# Nanobody variants against a Brevundimonas protein-disulfide isomerase

A glutamine on a helix of Brevundimonas protein-disulfide isomerase marks this binding site: two loops of the starting nanobody meet there, each making a backbone hydrogen bond to it. Around it lie a hydrophobic patch and several acidic side chains.

Target sequence: MRVAGLATLTALAVLALGQPALAQQAVRPAPPPMAAPERVLAVDPADRTLGREDAPVTLTAYLSTVCSHCATWHEADFPEIKRRLIDTGQVRVVWRDLPTNPPELALAGAVLARCAAPEHYDDALGALFRGQATYLQSGNVDGWLISAATAAELPLDQAQACVSDDARYAEIETRARQASSLGVRSTPTLFLDGVVTSARTADEIEAAIAGQPRPAPPSAD

Starting nanobody: QVQLVESGGGVVQPGRSLRLSCAASGFTLLLYRVGWYRQAPGKQRELVASINPSESKINYADSVKGRFTISRDNSKNTMYLQMNSLKPEDTAVYYCATRSPGSRNPLGYDHWGQGTQVTVSS

Modelled complex:
Amino acid sequence: MRVAGLATLTALAVLALGQPALAQQAVRPAPPPMAAPERVLAVDPADRTLGREDAPVTLTAYLSTVCSHCATWHEADFPEIKRRLIDTGQVRVVWRDLPTNPPELALAGAVLARCAAPEHYDDALGALFRGQATYLQSGNVDGWLISAATAAELPLDQAQACVSDDARYAEIETRARQASSLGVRSTPTLFLDGVVTSARTADEIEAAIAGQPRPAPPSAD
Amino acid sequence: QVQLVESGGGVVQPGRSLRLSCAASGFTLLLYRVGWYRQAPGKQRELVASINPSESKINYADSVKGRFTISRDNSKNTMYLQMNSLKPEDTAVYYCATRSPGSRNPLGYDHWGQGTQVTVSS
């Protein structure tokens, strides 16, 4: 019976969705013609990172500064990932922006965090997530951005000059379009060595690393 | 409470000047792009002038270039519109507004003032 066969496949697809929905949405449709996936995910000098440059595993995190799931992940899960996997030299994280709705606020947060010196980027990012609910619920966008600048030791005149630079917004939008060409359409979306993962906690990430075949070692530069 | 308050409107003769002020309270203008808009009776609201946080980009409507000057004073949390050589066609309600730094839509402003009337007539 053709209808029964279709219902069975539908039921199996529903069971497969027992994994976090964001992880399955991040496992791609075939992209349209494309940036090479390796090129889009390659770390470049514009990236903000944390951890050793030569760490054997790269965790790429596509986040939005206005995404509540990103704030929850960054507040609840990331500290243990940092302590156990990043500070020990096993993993470096590469922070990427994927602006979500409302995109004007997502872009403002992303640009403000990247106005910080690279060594203070994580302080700005953390402040944006910690303040997200309080400041944005009340419409206090300037307080939100200023809290991040303050946490990152970014002088406010430098923040003014930086957020006034339209090229910075265009750059983030261009990089987000490149990520969308890989099927990255939601946040948080995490990659371990270029492979999308549903792992979120330190334990889950550690298990995912242990279960993967080892890629060729990085260049000894 | 977040508020923008315009002042300085009034009735003036053609060729005269007015200075509009817009004071923010409950938030700071420091990182916002800010603008002046106007709406004449029966017309759509139009951008008159805008200025970004660092003051490095200033835009004017063609109809006011050379006559109007937008400025901001972040220490007073206030922006201004100096209107010189006023014409009857400048008659409108003038609004100040703030726009999120990331906004790509000129009409997607976060906060608007209540407006101040400017009337240019003999």

All structures and outcomes here come from computation, not from laboratory measurement. Numbering is sequential along each chain and follows no antibody scheme. Each mutant is compared with its parent, the best design so far, and CDR1, CDR2 and CDR3 are the nanobody's binding loops.

1. Q: Leu30 in CDR1 rests against target Leu156 and Gln160, with a backbone hydrogen bond to the glutamine. What does p.Leu30Pro do? A: Predicted binding is far weaker, and the parent stays. The mutant cannot be placed reliably on the target. Proline lacks an amide hydrogen and restricts the backbone, so it may distort the loop as well as remove leucine's packing.

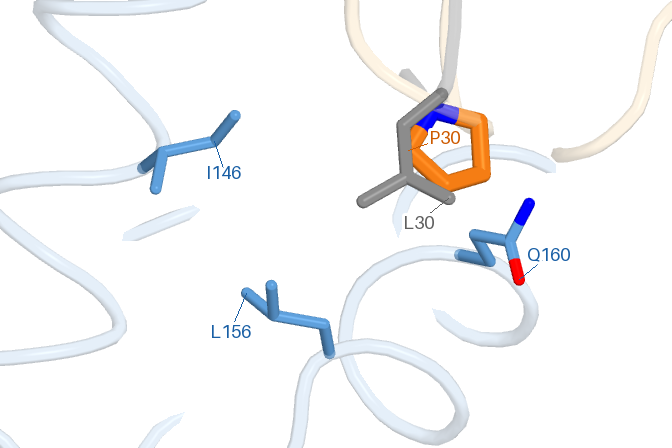
The p.Leu30Pro mutant laid onto the parent's pose, with the old side chain gray, the new one orange, and target Ile146, Leu156 and Gln160 blue. These views use one predicted model apiece and draw its polar contacts as dashes; the discussion ignores those that don't recur across predictions.

2. Q: Arg104 in CDR3 forms a salt bridge with target Glu173. How does p.Arg104Pro fare? A: It comes out behind in the prediction and is dropped. Proline lies against target Glu104, which probably does not make up for the lost charge pair.

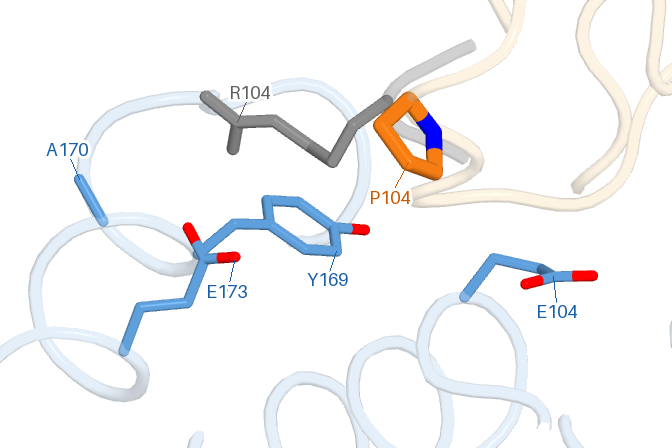
The p.Arg104Pro replacement with target Glu104, Tyr169, Ala170 and Glu173.

3. Q: Leu31 in CDR1 touches target Leu145, Ile146, Ala159 and Gln160, while Ser54 in CDR2 hydrogen-bonds to target Ser164. What happens with p.Leu31Phe/p.Ser54Asp? A: The modelled interaction gets stronger, and both replacements carry forward. Phe31 contacts target Asp142, Leu145, Ala159, Gln160 and Val163, and Asp54 trades the Ser164 bonds for contact with Gln160 and Ala161. Binder Leu30 gains a backbone hydrogen bond to Asp142, Tyr32 loses its bond to that residue, and Pro101 leaves target Leu145. The larger ring may fill the hydrophobic patch better, but this mutant cannot separate the two replacements.

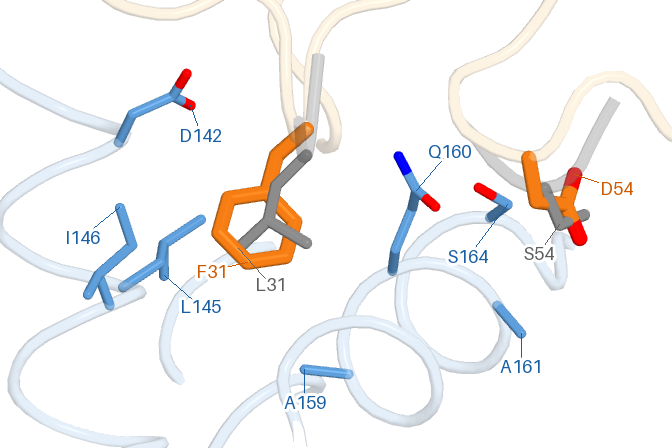
The p.Leu31Phe/p.Ser54Asp pair with target Asp142, Leu145, Ile146, Ala159, Gln160, Ala161 and Ser164.

4. Q: Leu29 in CDR1 only grazes target Asp142. What is the effect of p.Leu29Phe? A: It is computed to be favorable, and this mutant becomes the parent. Phe29 makes a backbone hydrogen bond to Asp142, and binder Phe31 now reaches target Leu156. The new ring probably acts indirectly, by influencing the shape of the loop.

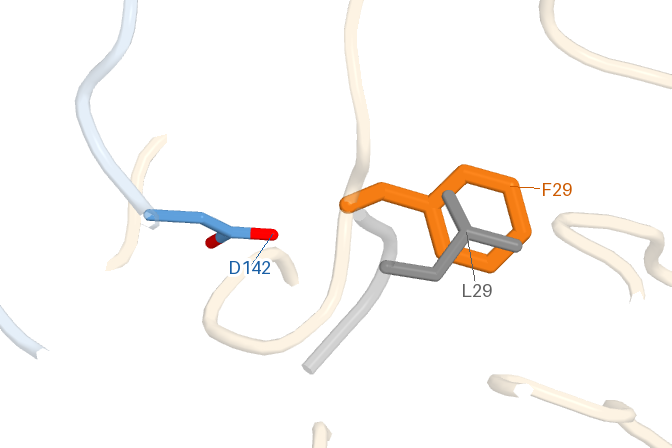
The p.Leu29Phe replacement beside target Asp142.

5. Q: Ser100 in CDR3 sits against target Glu104. How does p.Ser100Ile compare? A: Predicted binding is weaker, so serine stays. Isoleucine still contacts Glu104, but binder Phe31 loses target Leu156. Binder Asp110 is no longer close to the like charge of Glu104, a relief that seems insufficient. A branched hydrocarbon may be a poor neighbor for the carboxylate.

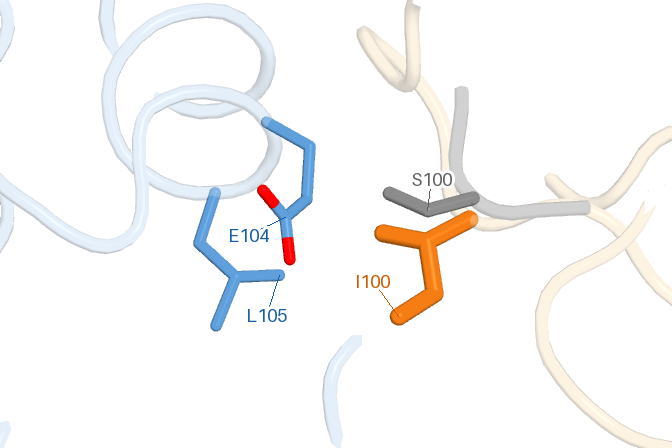
The p.Ser100Ile replacement near target Glu104 and Leu105.

6. Q: Lys57 in CDR2 makes a salt bridge with target Asp166. What follows from p.Lys57Gln? A: The modelled interaction is essentially unchanged, and the parent is kept. Glutamine just brushes target Ser164 and Asp166, and binder Asp110 again loses its close approach to target Glu104. The bridge may be worth little, or the two effects may cancel.

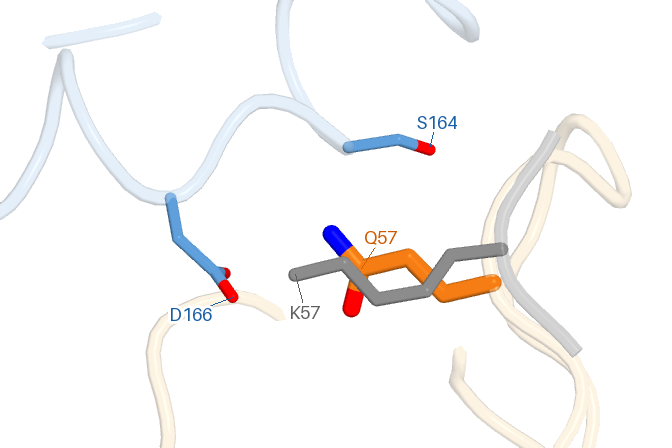
The p.Lys57Gln replacement with target Ser164 and Asp166.

7. Q: Phe31 in CDR1 lies among target Asp142, Leu145, Leu156, Ala159, Gln160 and Val163, with a backbone hydrogen bond to Asp142. Where does p.Phe31Asn rank? A: It comes out far behind in the prediction and is discarded. No trustworthy bound arrangement emerges. A small polar amide presumably cannot cover this largely hydrophobic patch as leucine or phenylalanine does.

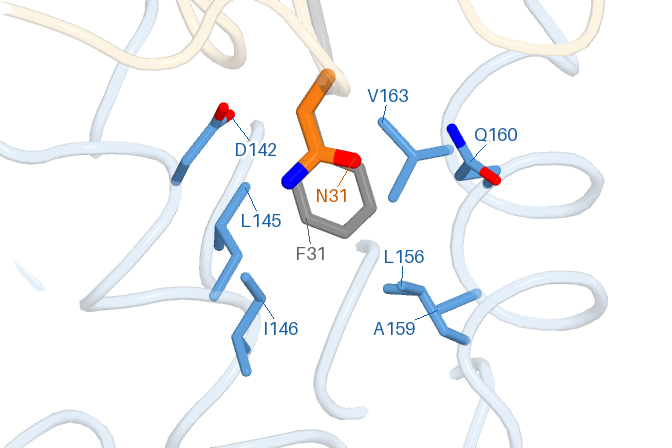
The p.Phe31Asn mutant laid onto the parent's pose, among target Asp142, Leu145, Ile146, Leu156, Ala159, Gln160 and Val163.

8. Q: In the current parent, Pro53 in CDR2 has only glancing contact with target Gln160 and Ser164. What about p.Pro53Leu? A: The modelled interaction gets much weaker, and proline remains. Leucine presses against both residues and makes a backbone hydrogen bond to Gln160. However, binder Phe31 loses target Leu156, Asp54 loses the backbone bond it has by now formed to target Ser164, and the Lys57 salt bridge breaks. Proline likely holds CDR2 in a shape that positions its neighbors.

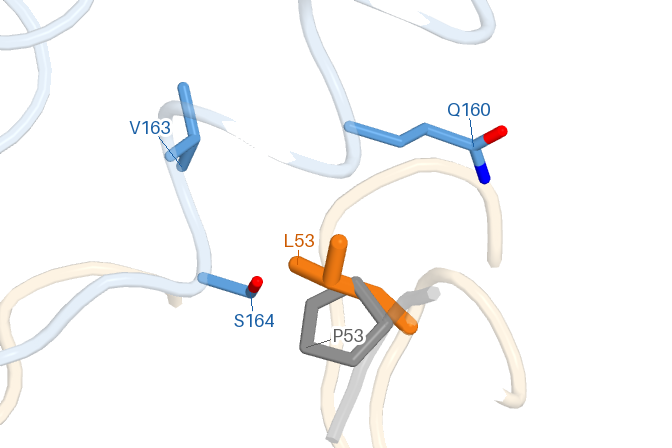
The p.Pro53Leu replacement with target Gln160, Val163 and Ser164.

9. Q: Ser103 in CDR3 scarcely reaches target Glu104. What does p.Ser103Asn change? A: Predicted binding is stronger, making this the new parent. Asparagine touches Glu104 just as lightly, so the contacts do not explain the gain.

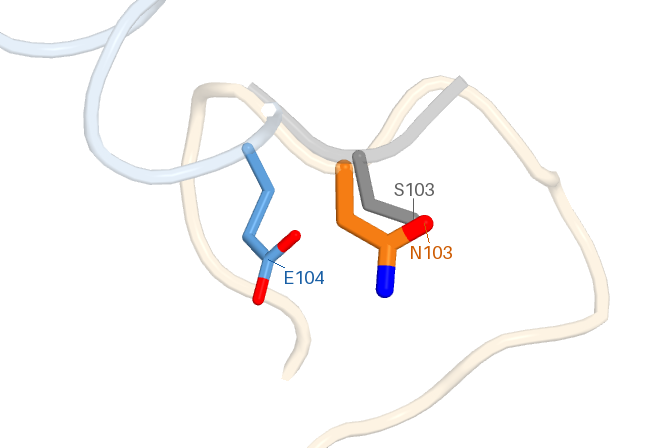
The p.Ser103Asn replacement beside target Glu104.

10. Q: Phe29 in CDR1 has a backbone hydrogen bond to target Asp142. How does p.Phe29Tyr do? A: It is computed to be unfavorable and is not kept. The bond persists, binder Asn103 settles against target Glu104, and binder Arg104 loses contact with target Leu107. The added hydroxyl may suit the ring's surroundings poorly, though the local contacts show no clear cause.

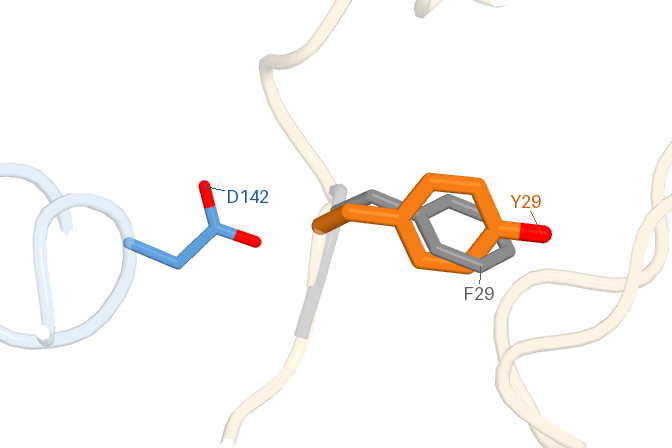
The p.Phe29Tyr replacement next to target Asp142.

11. Q: Starting from the same Phe29 and its bond to target Asp142, what does p.Phe29Lys give? A: The modelled interaction gets weaker, so phenylalanine stays. The backbone bond again survives, and binder Phe27 gains contact with target Ser138 and Asn140. Binder Thr28 loses its packing against Asp142, and Asp54 loses a hydrogen bond to target Ser164. With leucine, tyrosine and lysine all trailing phenylalanine, a nonpolar ring may support this loop best.

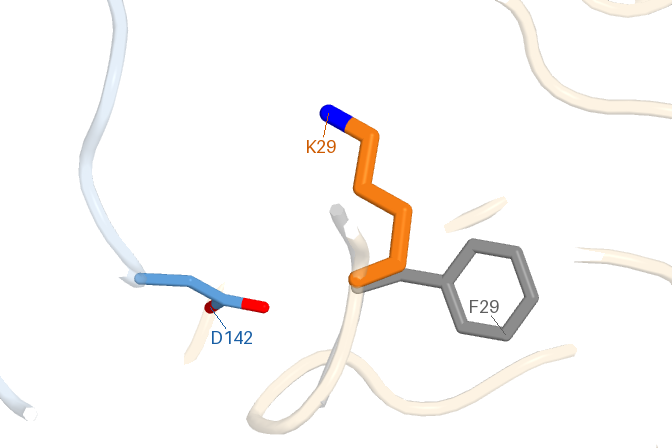
The p.Phe29Lys replacement with target Asp142.

12. Q: The binder's own Leu107, in CDR3, has no consistent contact with the target. What comes of p.Leu107Asp? A: It comes out ahead in the prediction and carries forward. Aspartate finds no lasting partner either, and binder Leu30 stops packing against target Gln160. These contacts leave the improvement unexplained.

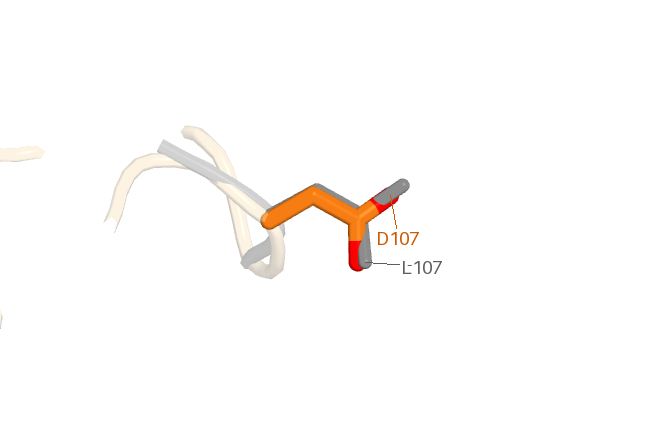
The p.Leu107Asp replacement, with no target residue near enough to draw.

13. Q: Asp54 in CDR2 touches target Gln160, Ala161 and Ser164, with backbone and side-chain hydrogen bonds to that serine. What happens when p.Asp54Ser brings back the starting residue? A: Predicted binding is weaker, and aspartate is retained. Ser54 keeps only the Ala161 contact, and binder Arg104 loses a salt bridge to target Asp166. This isolates a benefit of Asp54 in the present parent, plausibly from anchoring CDR2 to the helix.

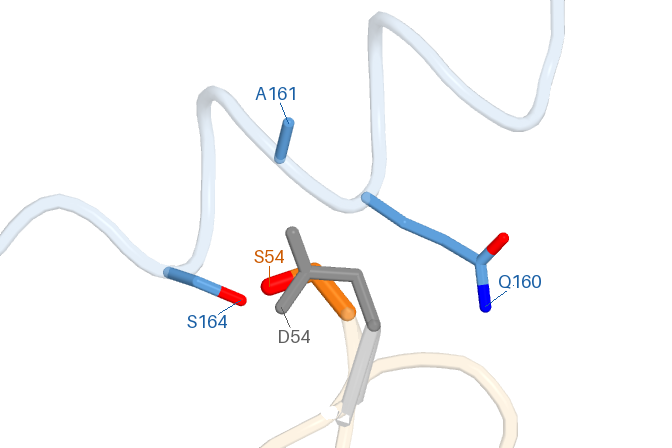
The p.Asp54Ser replacement, with the parent laid onto the mutant's pose beside target Gln160, Ala161 and Ser164.

14. Q: Thr28 in CDR1 lies against target Asp142 and hydrogen-bonds to it. How does p.Thr28Asp fare? A: It is computed to be strongly unfavorable, and the parent stands. Asp28 still touches Asp142, but without the hydrogen bond. Binder Leu30 shifts its packing from Asp142 to Gln160, Pro101 loses target Val141, and Asp110 comes close to target Glu104. The likeliest cause is repulsion between two carboxylates where a hydroxyl previously offered a bond.

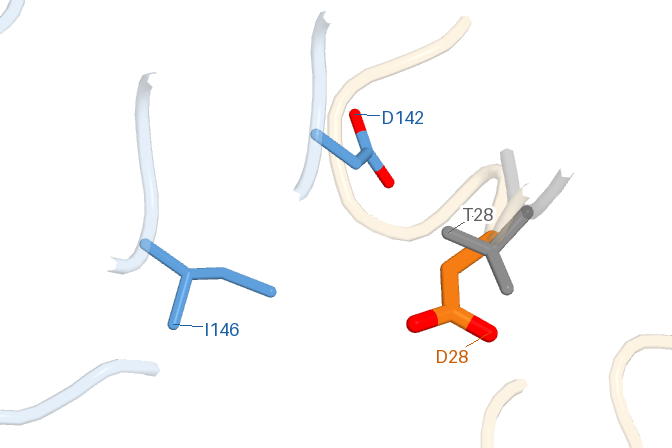
The p.Thr28Asp replacement with target Asp142 and Ile146.

The best design in the series is mutant 12, which carries p.Leu29Phe/p.Leu31Phe/p.Ser54Asp/p.Ser103Asn/p.Leu107Asp. Its predicted binding is far stronger than that of the start, and its interface is modelled with confidence.

Final nanobody: QVQLVESGGGVVQPGRSLRLSCAASGFTFLFYRVGWYRQAPGKQRELVASINPDESKINYADSVKGRFTISRDNSKNTMYLQMNSLKPEDTAVYYCATRSPGNRNPDGYDHWGQGTQVTVSS

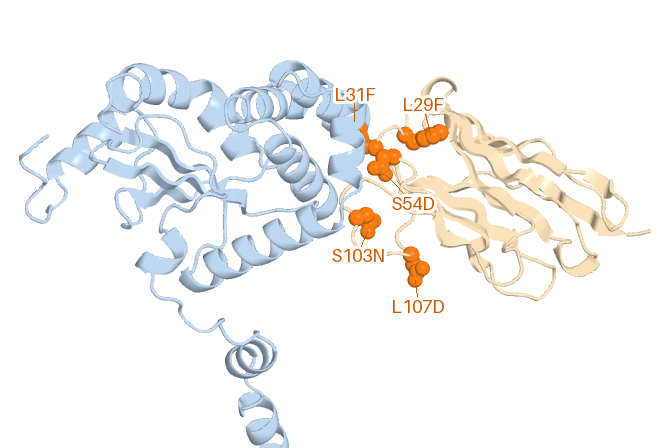
The final complex, with the target pale blue, the binder pale orange and side chains that differ from the start as orange spheres.

For this target, the predictions favor a CDR1 that gathers around target Asp142, with a hydrogen bond from Thr28 and backbone bonds from positions 29 to 31. Binder position 31 calls for a large hydrophobic side chain against target Leu145, Ile146, Leu156, Ala159 and Val163. Leucine is preferred to proline at 30, and phenylalanine leads the residues tried at 29.

In CDR2, the models favor proline at 53 and aspartate at 54, facing target Gln160 and Ser164, while position 57 accepts lysine or glutamine. In CDR3, they favor small, polar Ser100 and a positive Arg104 that pairs with target Asp166 and Glu173. Binder Asn103 and Asp107 are also preferred, for reasons the contacts do not reveal.

The replacements to avoid most, by predicted cost, are aspartate at binder position 28, proline at 30, asparagine at 31 and leucine at 53.